# Antibody Fv designs against a thioredoxin family protein from Sulfuricurvum sp.

Target: MFKYFVGLVCGVSLFAANIEVTSYDNVKKAIKNSSKYSVVVLGNDPCPFCKITMESVKKLDQKYNEKAQFFYINLDFNEEARSDYSVFATPNVLFFSADGKLLEQKIGGLNEIGFAKKIDSFGSK

Starting Fv, with heavy chain (HC) and light chain (LC) each numbered sequentially: VH: QVQLQQSGAELVKPGASVKISCKASGVTFTDYIYNWVKQRPGKGLEWIGQINPRYDKTNYNGKFKGKATLTADKSSSTAYMQLSSLSSEDSAVYFCARNLWKGSPHGMAYWGQGTSVTVSS VL: DIQMTQTTSSLSASLGDRVTISCRASQDIDDNLNWYQQKPDGTVKLLIYYASRLQSGVPSRFSGSGSGTDYSLTISNLEQEDIATYFCQQDYNGKGTFGGGTKLEIK

Predicted starting complex, target first:
């Protein structure tokens, strides 16, 4: 009975990409220990655009979990991250290669199409 | 009530500098990002840059690097813009505007009344 | 740099009309698009942020739509106070670029 998952208002997908709310220290460990790309959303509270950005990740097709791992860091509790990336405004989105190199830091959020385009592009060059 | 009160009109000579102010009230000044916007007579809006007073950091439109300098005084809750080496092209109304949410890069929700700068020939 | 184009610089409509103002970005801006109203006295007001989200205190006859490179502002049931110039602005790359504006007049 798919109606038990029908909370998916605009789609029939039963699964979507996961984003882990965690600490900067955990993200650093996860990036070091992974063979995937990493997508890190830097936000705070209150932050409506951070919520929109997190919702956009959750709308991504589950297949993107195979290529990338997704994290959210609340900068109110992770000052080192705010300092390390010179965060001017929230959200910021960081994109890391599989070997932990920062590929891009975007000021502001992305929608699901924007996330998909970024992730799709990383293997082509 | 959030209010941005700008300094009065300026009449200045070519080659001089001018500093205009934007005093914020009804808000914790350091919680928000402040922008400056240029409008020449009969023309559109042109974004100059922004300052985050909390971190004393600026972000400029490249066209205005060297022309505009943005600063803030936390103790007076006032943002400033200095325009240097003035020419007739700098004659405009200049607005300050505060972004919508704390720390957010999106949307200029609250606008000052504008400051007219006239560079006399 | 991202260029923002409002191809209609001036537009005339009647009270009660439905009006649509277009804005195009030179690249995909991922809904990072705001709409502003500038009244004839020079006062400026945010109407729409993040392409479609209505700012607090803005009448519901204003709406925003679009995605990617193409965005629109719609004013339903046009009123006298809607005489203004309307600007789009992208903030995708942190630079806040405005479109050229569309001046709306009521016949």
């Amino acid at each position: 009975m798919f109606k038990y998952f029908v909370g998916l208002v605009c789609g029939v997908s039963l699964f979507a990409a996961n984003i882990e709310v965690t600490s900067y220290d955990n993200v650093k460990k996860a990036i070091k220990n992974s063979s995937k790309y990493s997508v890190v959303v830097l936000g705070n509270d209150p932050c409506p655009f951070c919520k929109i950005t997190m919702e956009s990740v959750k709308k991504l097709d589950q297949k993107y979990n195979e290529k990338a791992q997704f994290f959210y860091i609340n900068l109110d509790f992770n000052e080192e991250a705010r300092s390390d990336y010179s965060v001017f405004a929230t959200p910021n989105v960081l994109f890391f290669s599989a070997d932990g190199k920062l590929l891009e830091q975007k000021i502001g959020g992305l929608n699901e199409i924007g996330f998909a385009k970024k992730i799709d592009s990383f293997g082509s060059k | 009530q959030v209010q941005l009160q700008q300094s009065g009109a300026e009449l200045v000579k070519p080659g001089a500098s001018v500093k205009i102010s934007c005093k914020a009230s009804g808000v914790t000044f350091t919680d928000y990002i402040y922008n400056w916007v240029k409008q020449r007579p009969g023309k559109g809006l042109e974004w100059i840059g922004q300052i985050n007073p909390r971190y004393d950091k600026t972000n400029y439109n490249g066209k205005f690097k060297g022309k505009a300098t943005l600063t803030a005084d936390k103790s007076s809750s006032t943002a400033y813009m200095q325009l240097s080496s003035l020419s007739s092209e700098d004659s405009a109304v200049y607005f300050c505007a505060r972004n919508l949410w704390k720390g957010s890069p999106h949307g200029m929700a609250y606008w000052g009344q504008g400051t007219s700068v006239t560079v006399s020939s | 740099d991202i260029q923002m184009t409002q191809t209609t610089s001036s537009l005339s409509a009647s009270l009660g009309d439905r009006v649509t103002i277009s804005c195009r970005a030179s690249q995909d801006i991922d809904d990072n698009l705001n709409w502003y109203q500038q009244k004839p006295d020079g006062t400026v007001k945010l109407l729409i942020y993040y392409a479609s989200r209505l700012q607090s205190g803005v009448p519901s006859r204003f709406s925003g739509s679009g995605s990617g490179t193409d965005y629109s502002l719609t004013i339903s049931n046009l009123e006298q106070e809607d005489i203004a110039t309307y600007f789009c602005q992208q903030d995708y790359n942190g630079k806040g670029t405005f479109g050229g504006g569309t001046k709306l007049e009521i016949k």

All structures and effects on binding described here were computed, and none has been tested experimentally.

## Around the target's F88 and N111 loops

HC I33L, in CDR-H1, left predicted affinity essentially unchanged from the starting design, which served as the reference. Isoleucine had packed against target F88 and A89, whereas leucine reached only F88. Small shifts elsewhere also had little net effect, and the reference was kept.

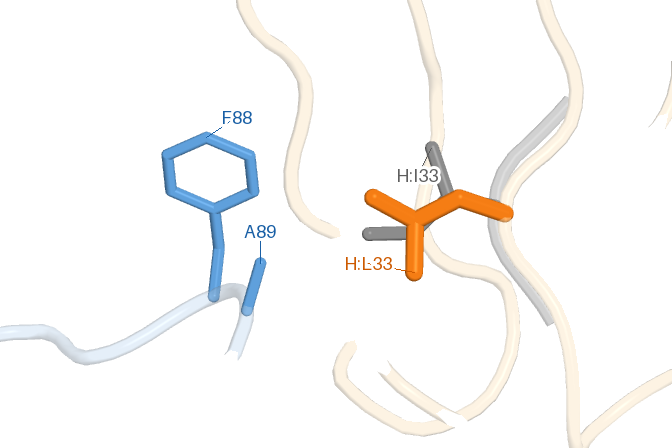
HC I33L beside target F88 and A89, with the old side chain gray, the new one orange and target residues blue. Only one of the repeated predictions is pictured each time, with dashes for its possible hydrogen bonds; the text counts only contacts that most of the models share.

HC W101N + S104G, in CDR-H3, weakened the modelled interaction. The tryptophan had lain against target P48 and F49, but asparagine found no steady partner, and position 104 was marginal with either residue. HC P105 and LC Y49 lost contacts too. Removing a large ring from a hydrophobic patch was the likelier cause, although neither substitution was tried alone.

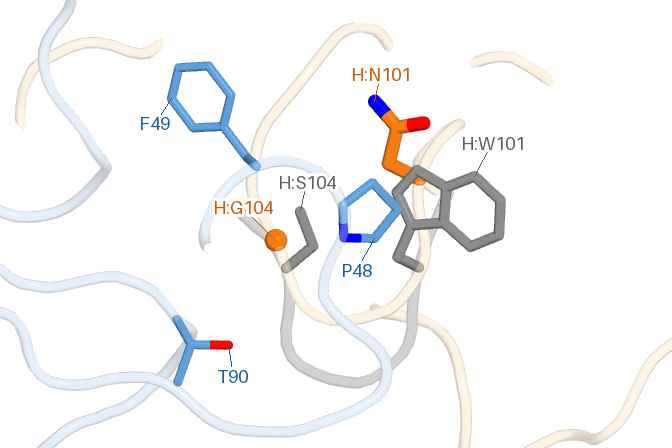
HC W101N + S104G with target P48, F49 and T90.

HC K57R, in CDR-H2, made no appreciable difference in silico. Arginine packed on target F88 as lysine had, but brought its positive charge close to target R82, so it offered no evident advantage.

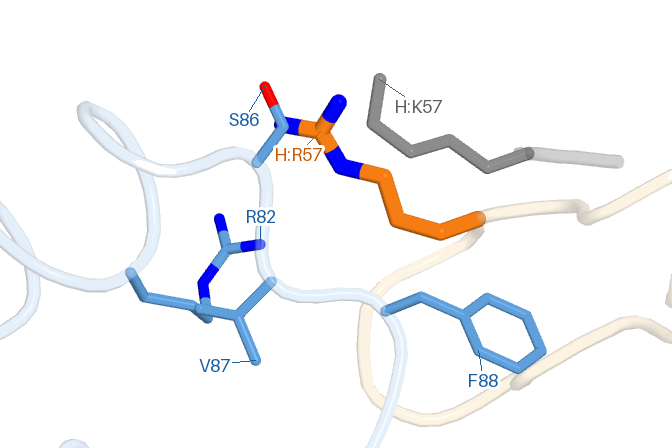
HC K57R near target R82, S86, V87 and F88.

LC D30H, in CDR-L1, gave a poorer predicted binder. Aspartate had packed against target L110 and N111. Histidine kept L110, reached G114 and hydrogen-bonded to N111 through its own backbone. These contacts did not explain the decline, but losing a negative charge near target K117 may have contributed.

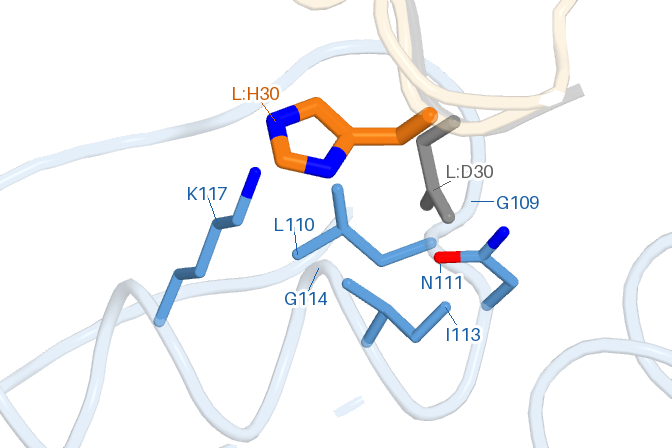
LC D30H among target L110, N111, G114 and K117.

With HC N59T, in CDR-H2, predicted affinity held level. Threonine gave up the asparagine's contact with target F88, and HC I33, Q50 and N52 also lost their packing on that ring. A new hydrogen bond from LC Y50 to the target's N111 backbone may have compensated.

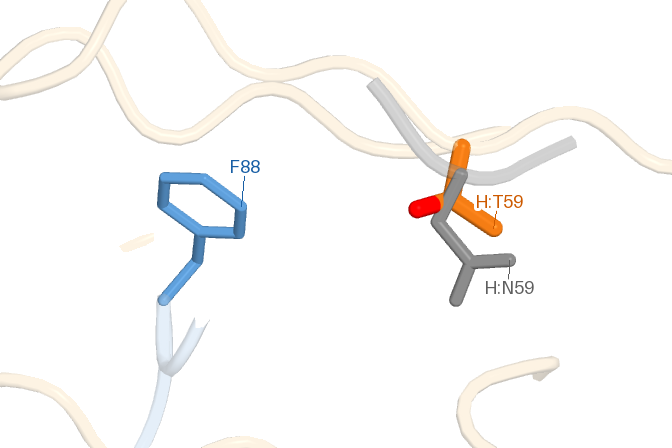
HC N59T beside target F88.

HC N52T + H106Q was also computed to be neutral. In CDR-H2, the asparagine had packed on target F88 and hydrogen-bonded to its backbone, while threonine only grazed it. In CDR-H3, glutamine preserved the histidine's contact with target F49. HC I33 and Q50 lost packing, perhaps offset by HC Y55 reaching F88 and HC S104 bonding to the target's T90 backbone.

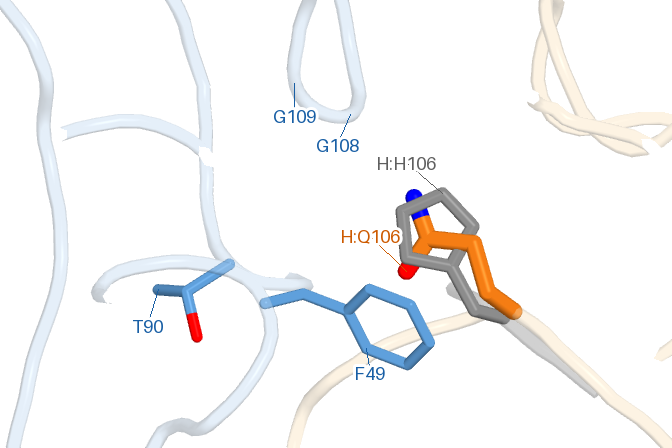
HC H106Q near target F49, T90, G108 and G109.

HC P105G performed about as well as the reference in silico. The CDR-H3 proline had rested on target A89, and glycine merely brushed A89 and T90, suggesting that neither this contact nor the ring's rigidity was essential. The starting design remained the reference.

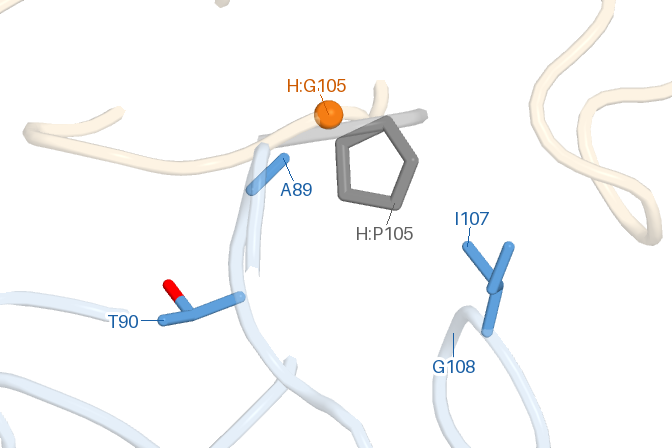
HC P105G near target A89, T90, I107 and G108.

## The target's P48–I52 helix and the CDR-L1 contacts

Predicted affinity decreased with LC Y50R, in CDR-L2. Tyrosine had covered target F49 and I52, whereas arginine made no lasting contact. LC R53 and Y92 also lost interactions, while CDR-H2 gained hydrogen bonds to target N44 and D45, suggesting a shifted pose. A flexible, charged side chain was probably a poor replacement for a ring on this nonpolar surface.

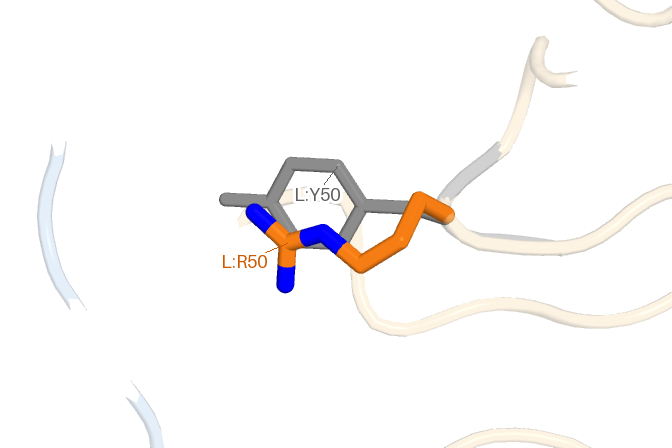
LC Y50R, with the old binder laid onto the new pose and no target residue close enough to draw.

LC D31K, in CDR-L1, was computed to be strongly unfavorable. The aspartate had only lightly touched target N111, yet the lysine design could not be placed on the target with confidence. So slight a contact could not explain the loss, but charge reversal near the target's lysine-bearing helix might.

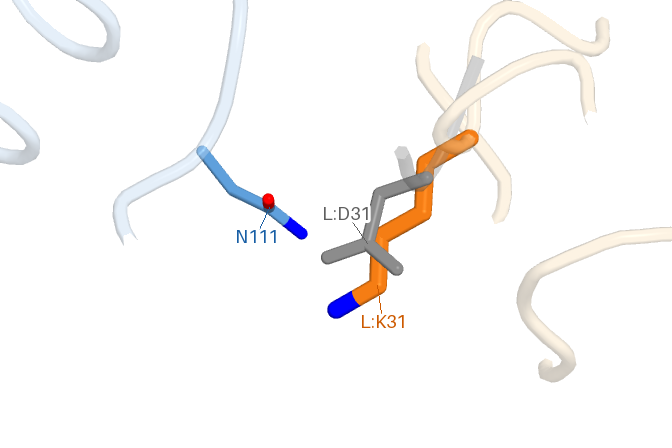
LC D31K beside target N111.

HC W101F strengthened the modelled interaction, and this design became the reference. Phenylalanine packed against target P48 and F49 just as tryptophan had, so the contacts alone did not account for the gain. Together with the earlier asparagine design, it suggested that this patch suited an aromatic side chain, with the smaller ring perhaps fitting more easily.

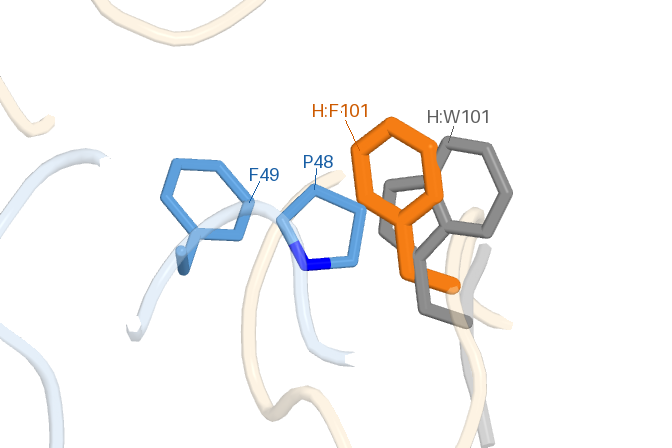
HC W101F against target P48 and F49.

HC I33L, repeated on the new reference, again left predicted affinity unchanged and was not kept. Leucine once more retained target F88 and lost A89, so either aliphatic side chain seemed adequate.

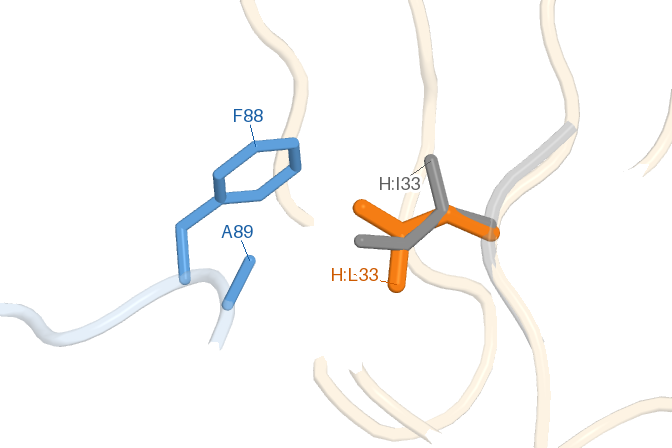
HC I33L beside target F88 and A89.

LC D30H + Y50R underperformed badly in silico. In the reference, the aspartate touched target N111 and the tyrosine packed on F49 and I52, but the new design had no reliable binding pose. Each substitution had been unfavorable alone on the starting design, and their costs plausibly compounded.

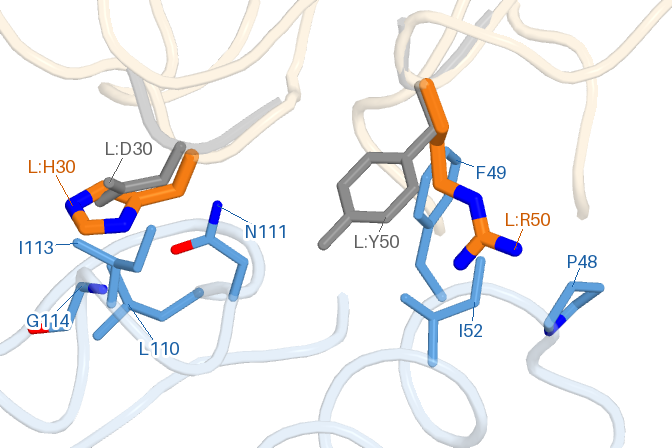
LC D30H + Y50R laid onto the earlier design's pose, near target F49, I52, L110 and N111.

LC D30K lowered predicted affinity sharply. Lysine lost the aspartate's contact with target N111, and the salt bridge between LC D28 and target K117 disappeared, as did packing by HC P105 and LC Y49. CDR-H2 instead reached target N44, D45 and D76, again suggesting a displaced Fv. With histidine also unfavorable here, the simplest inference was that CDR-L1 benefited from its negative charge.

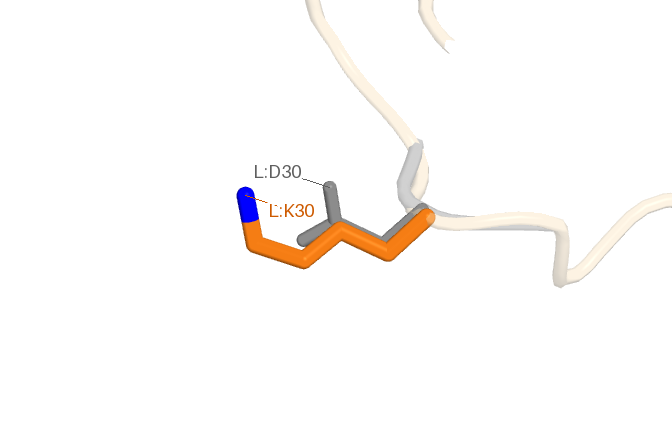
LC D30K, with the old binder laid onto the new pose and no target residue near enough to show.

LC N32Q, also in CDR-L1, produced a better predicted binder. Asparagine had scarcely reached target G109. Glutamine, one methylene longer, hydrogen-bonded to both target K106 and the G109 backbone, so extra reach with the same amide chemistry probably explained the gain. It joined HC W101F in the reference.

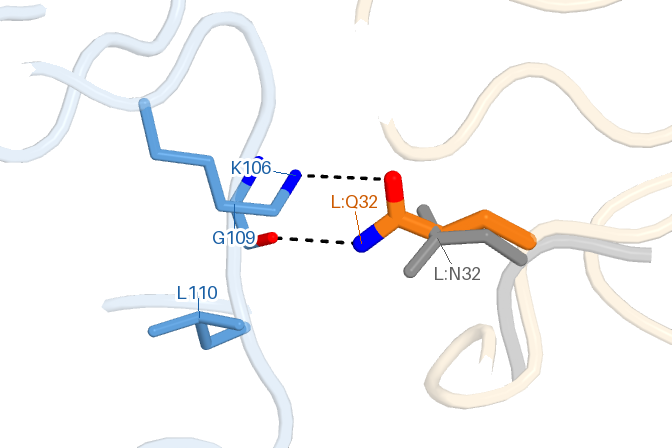
LC N32Q among target K106, G109 and L110.

## The second and third CDRs of both chains

The modelled interaction became much weaker with HC Y55E + LC Y50K. The HC tyrosine had packed on target R82, and the LC tyrosine on F49 and I52. With both rings replaced, no dependable pose emerged, even though glutamate might in principle pair with R82. The two effects could not be separated, but the result agreed with the poor showing of arginine at LC position 50.

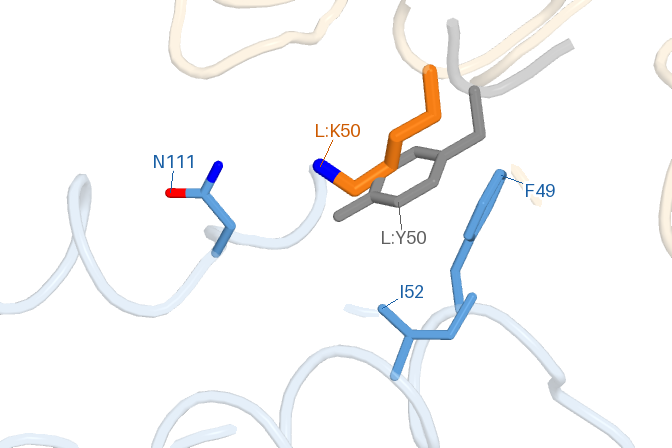
LC Y50K near target F49, I52 and N111.

HC K57L + LC R53Y outperformed the reference in silico and replaced it. Leucine kept the lysine's contact with target F88 and added S86, while the CDR-L2 tyrosine packed on target I52 as arginine had. Elsewhere, HC S104 reached target F49, and LC N93 gained packing on K106 and a backbone-to-backbone hydrogen bond with I107, although LC Y92 lost its bond to K106. Removing positive charge near target R82 and placing a ring on I52 could both have helped, but neither substitution was isolated.

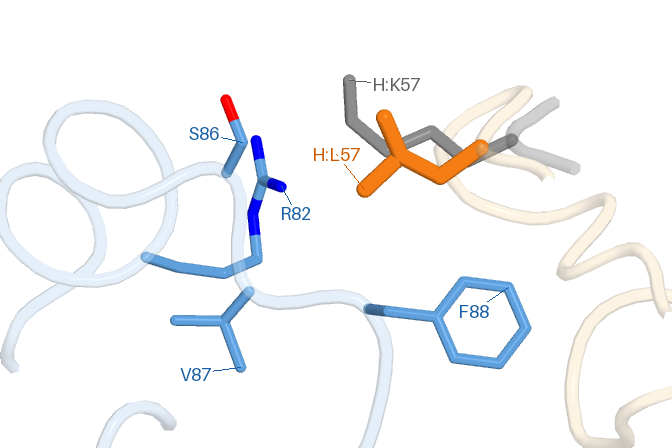
HC K57L near target R82, S86, V87 and F88.

HC F101G + LC Y92F caused a large decrease in predicted affinity and was not kept. Glycine left target P48 and F49 without their partner ring, and the recently gained contacts of HC S104 and LC N93 vanished. In CDR-L3, phenylalanine preserved the tyrosine's packing on target K106 and L110, and its backbone bonded to K106. This pointed to the glycine as the main cause, though the pairing left that unproven.

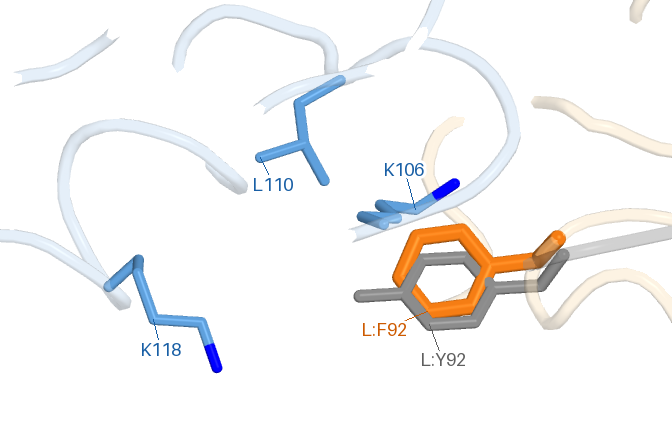
LC Y92F among target K106, L110 and K118.

## What the target wants from a binder

The best design carried HC K57L + W101F and LC N32Q + R53Y. It was a far better predicted binder than the start, with a confidently modelled interface.

Its sequence: VH: QVQLQQSGAELVKPGASVKISCKASGVTFTDYIYNWVKQRPGKGLEWIGQINPRYDLTNYNGKFKGKATLTADKSSSTAYMQLSSLSSEDSAVYFCARNLFKGSPHGMAYWGQGTSVTVSS VL: DIQMTQTTSSLSASLGDRVTISCRASQDIDDQLNWYQQKPDGTVKLLIYYASYLQSGVPSRFSGSGSGTDYSLTISNLEQEDIATYFCQQDYNGKGTFGGGTKLEIK

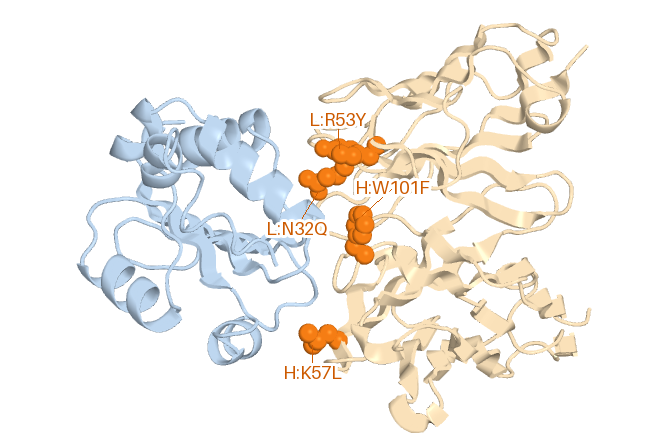
The final complex, with the target pale blue, the binder pale orange and the side chains that differ from the start as orange spheres.

The predictions favored aromatic cover for target P48, F49 and I52, with phenylalanine at HC 101 and tyrosine at LC 50. Every design that removed either ring fared worse. Tyrosine at LC 53 and leucine at HC 57, beside target S86 and F88, were favorable as a pair.

Around target K106–N111 and K117, the models preferred polar and acidic partners: glutamine at LC 32, long enough to reach K106 and the G109 backbone, and aspartates at LC 30 and 31 alongside the LC D28 salt bridge. Target F88 and A89 had many neighbors, but substitutions at HC 33, 52, 59 and 105 were tolerated without gain.

The changes to avoid, by these predictions, were positive charge at LC 30, 31 or 50, histidine at LC 30, and probably any small side chain at HC 101.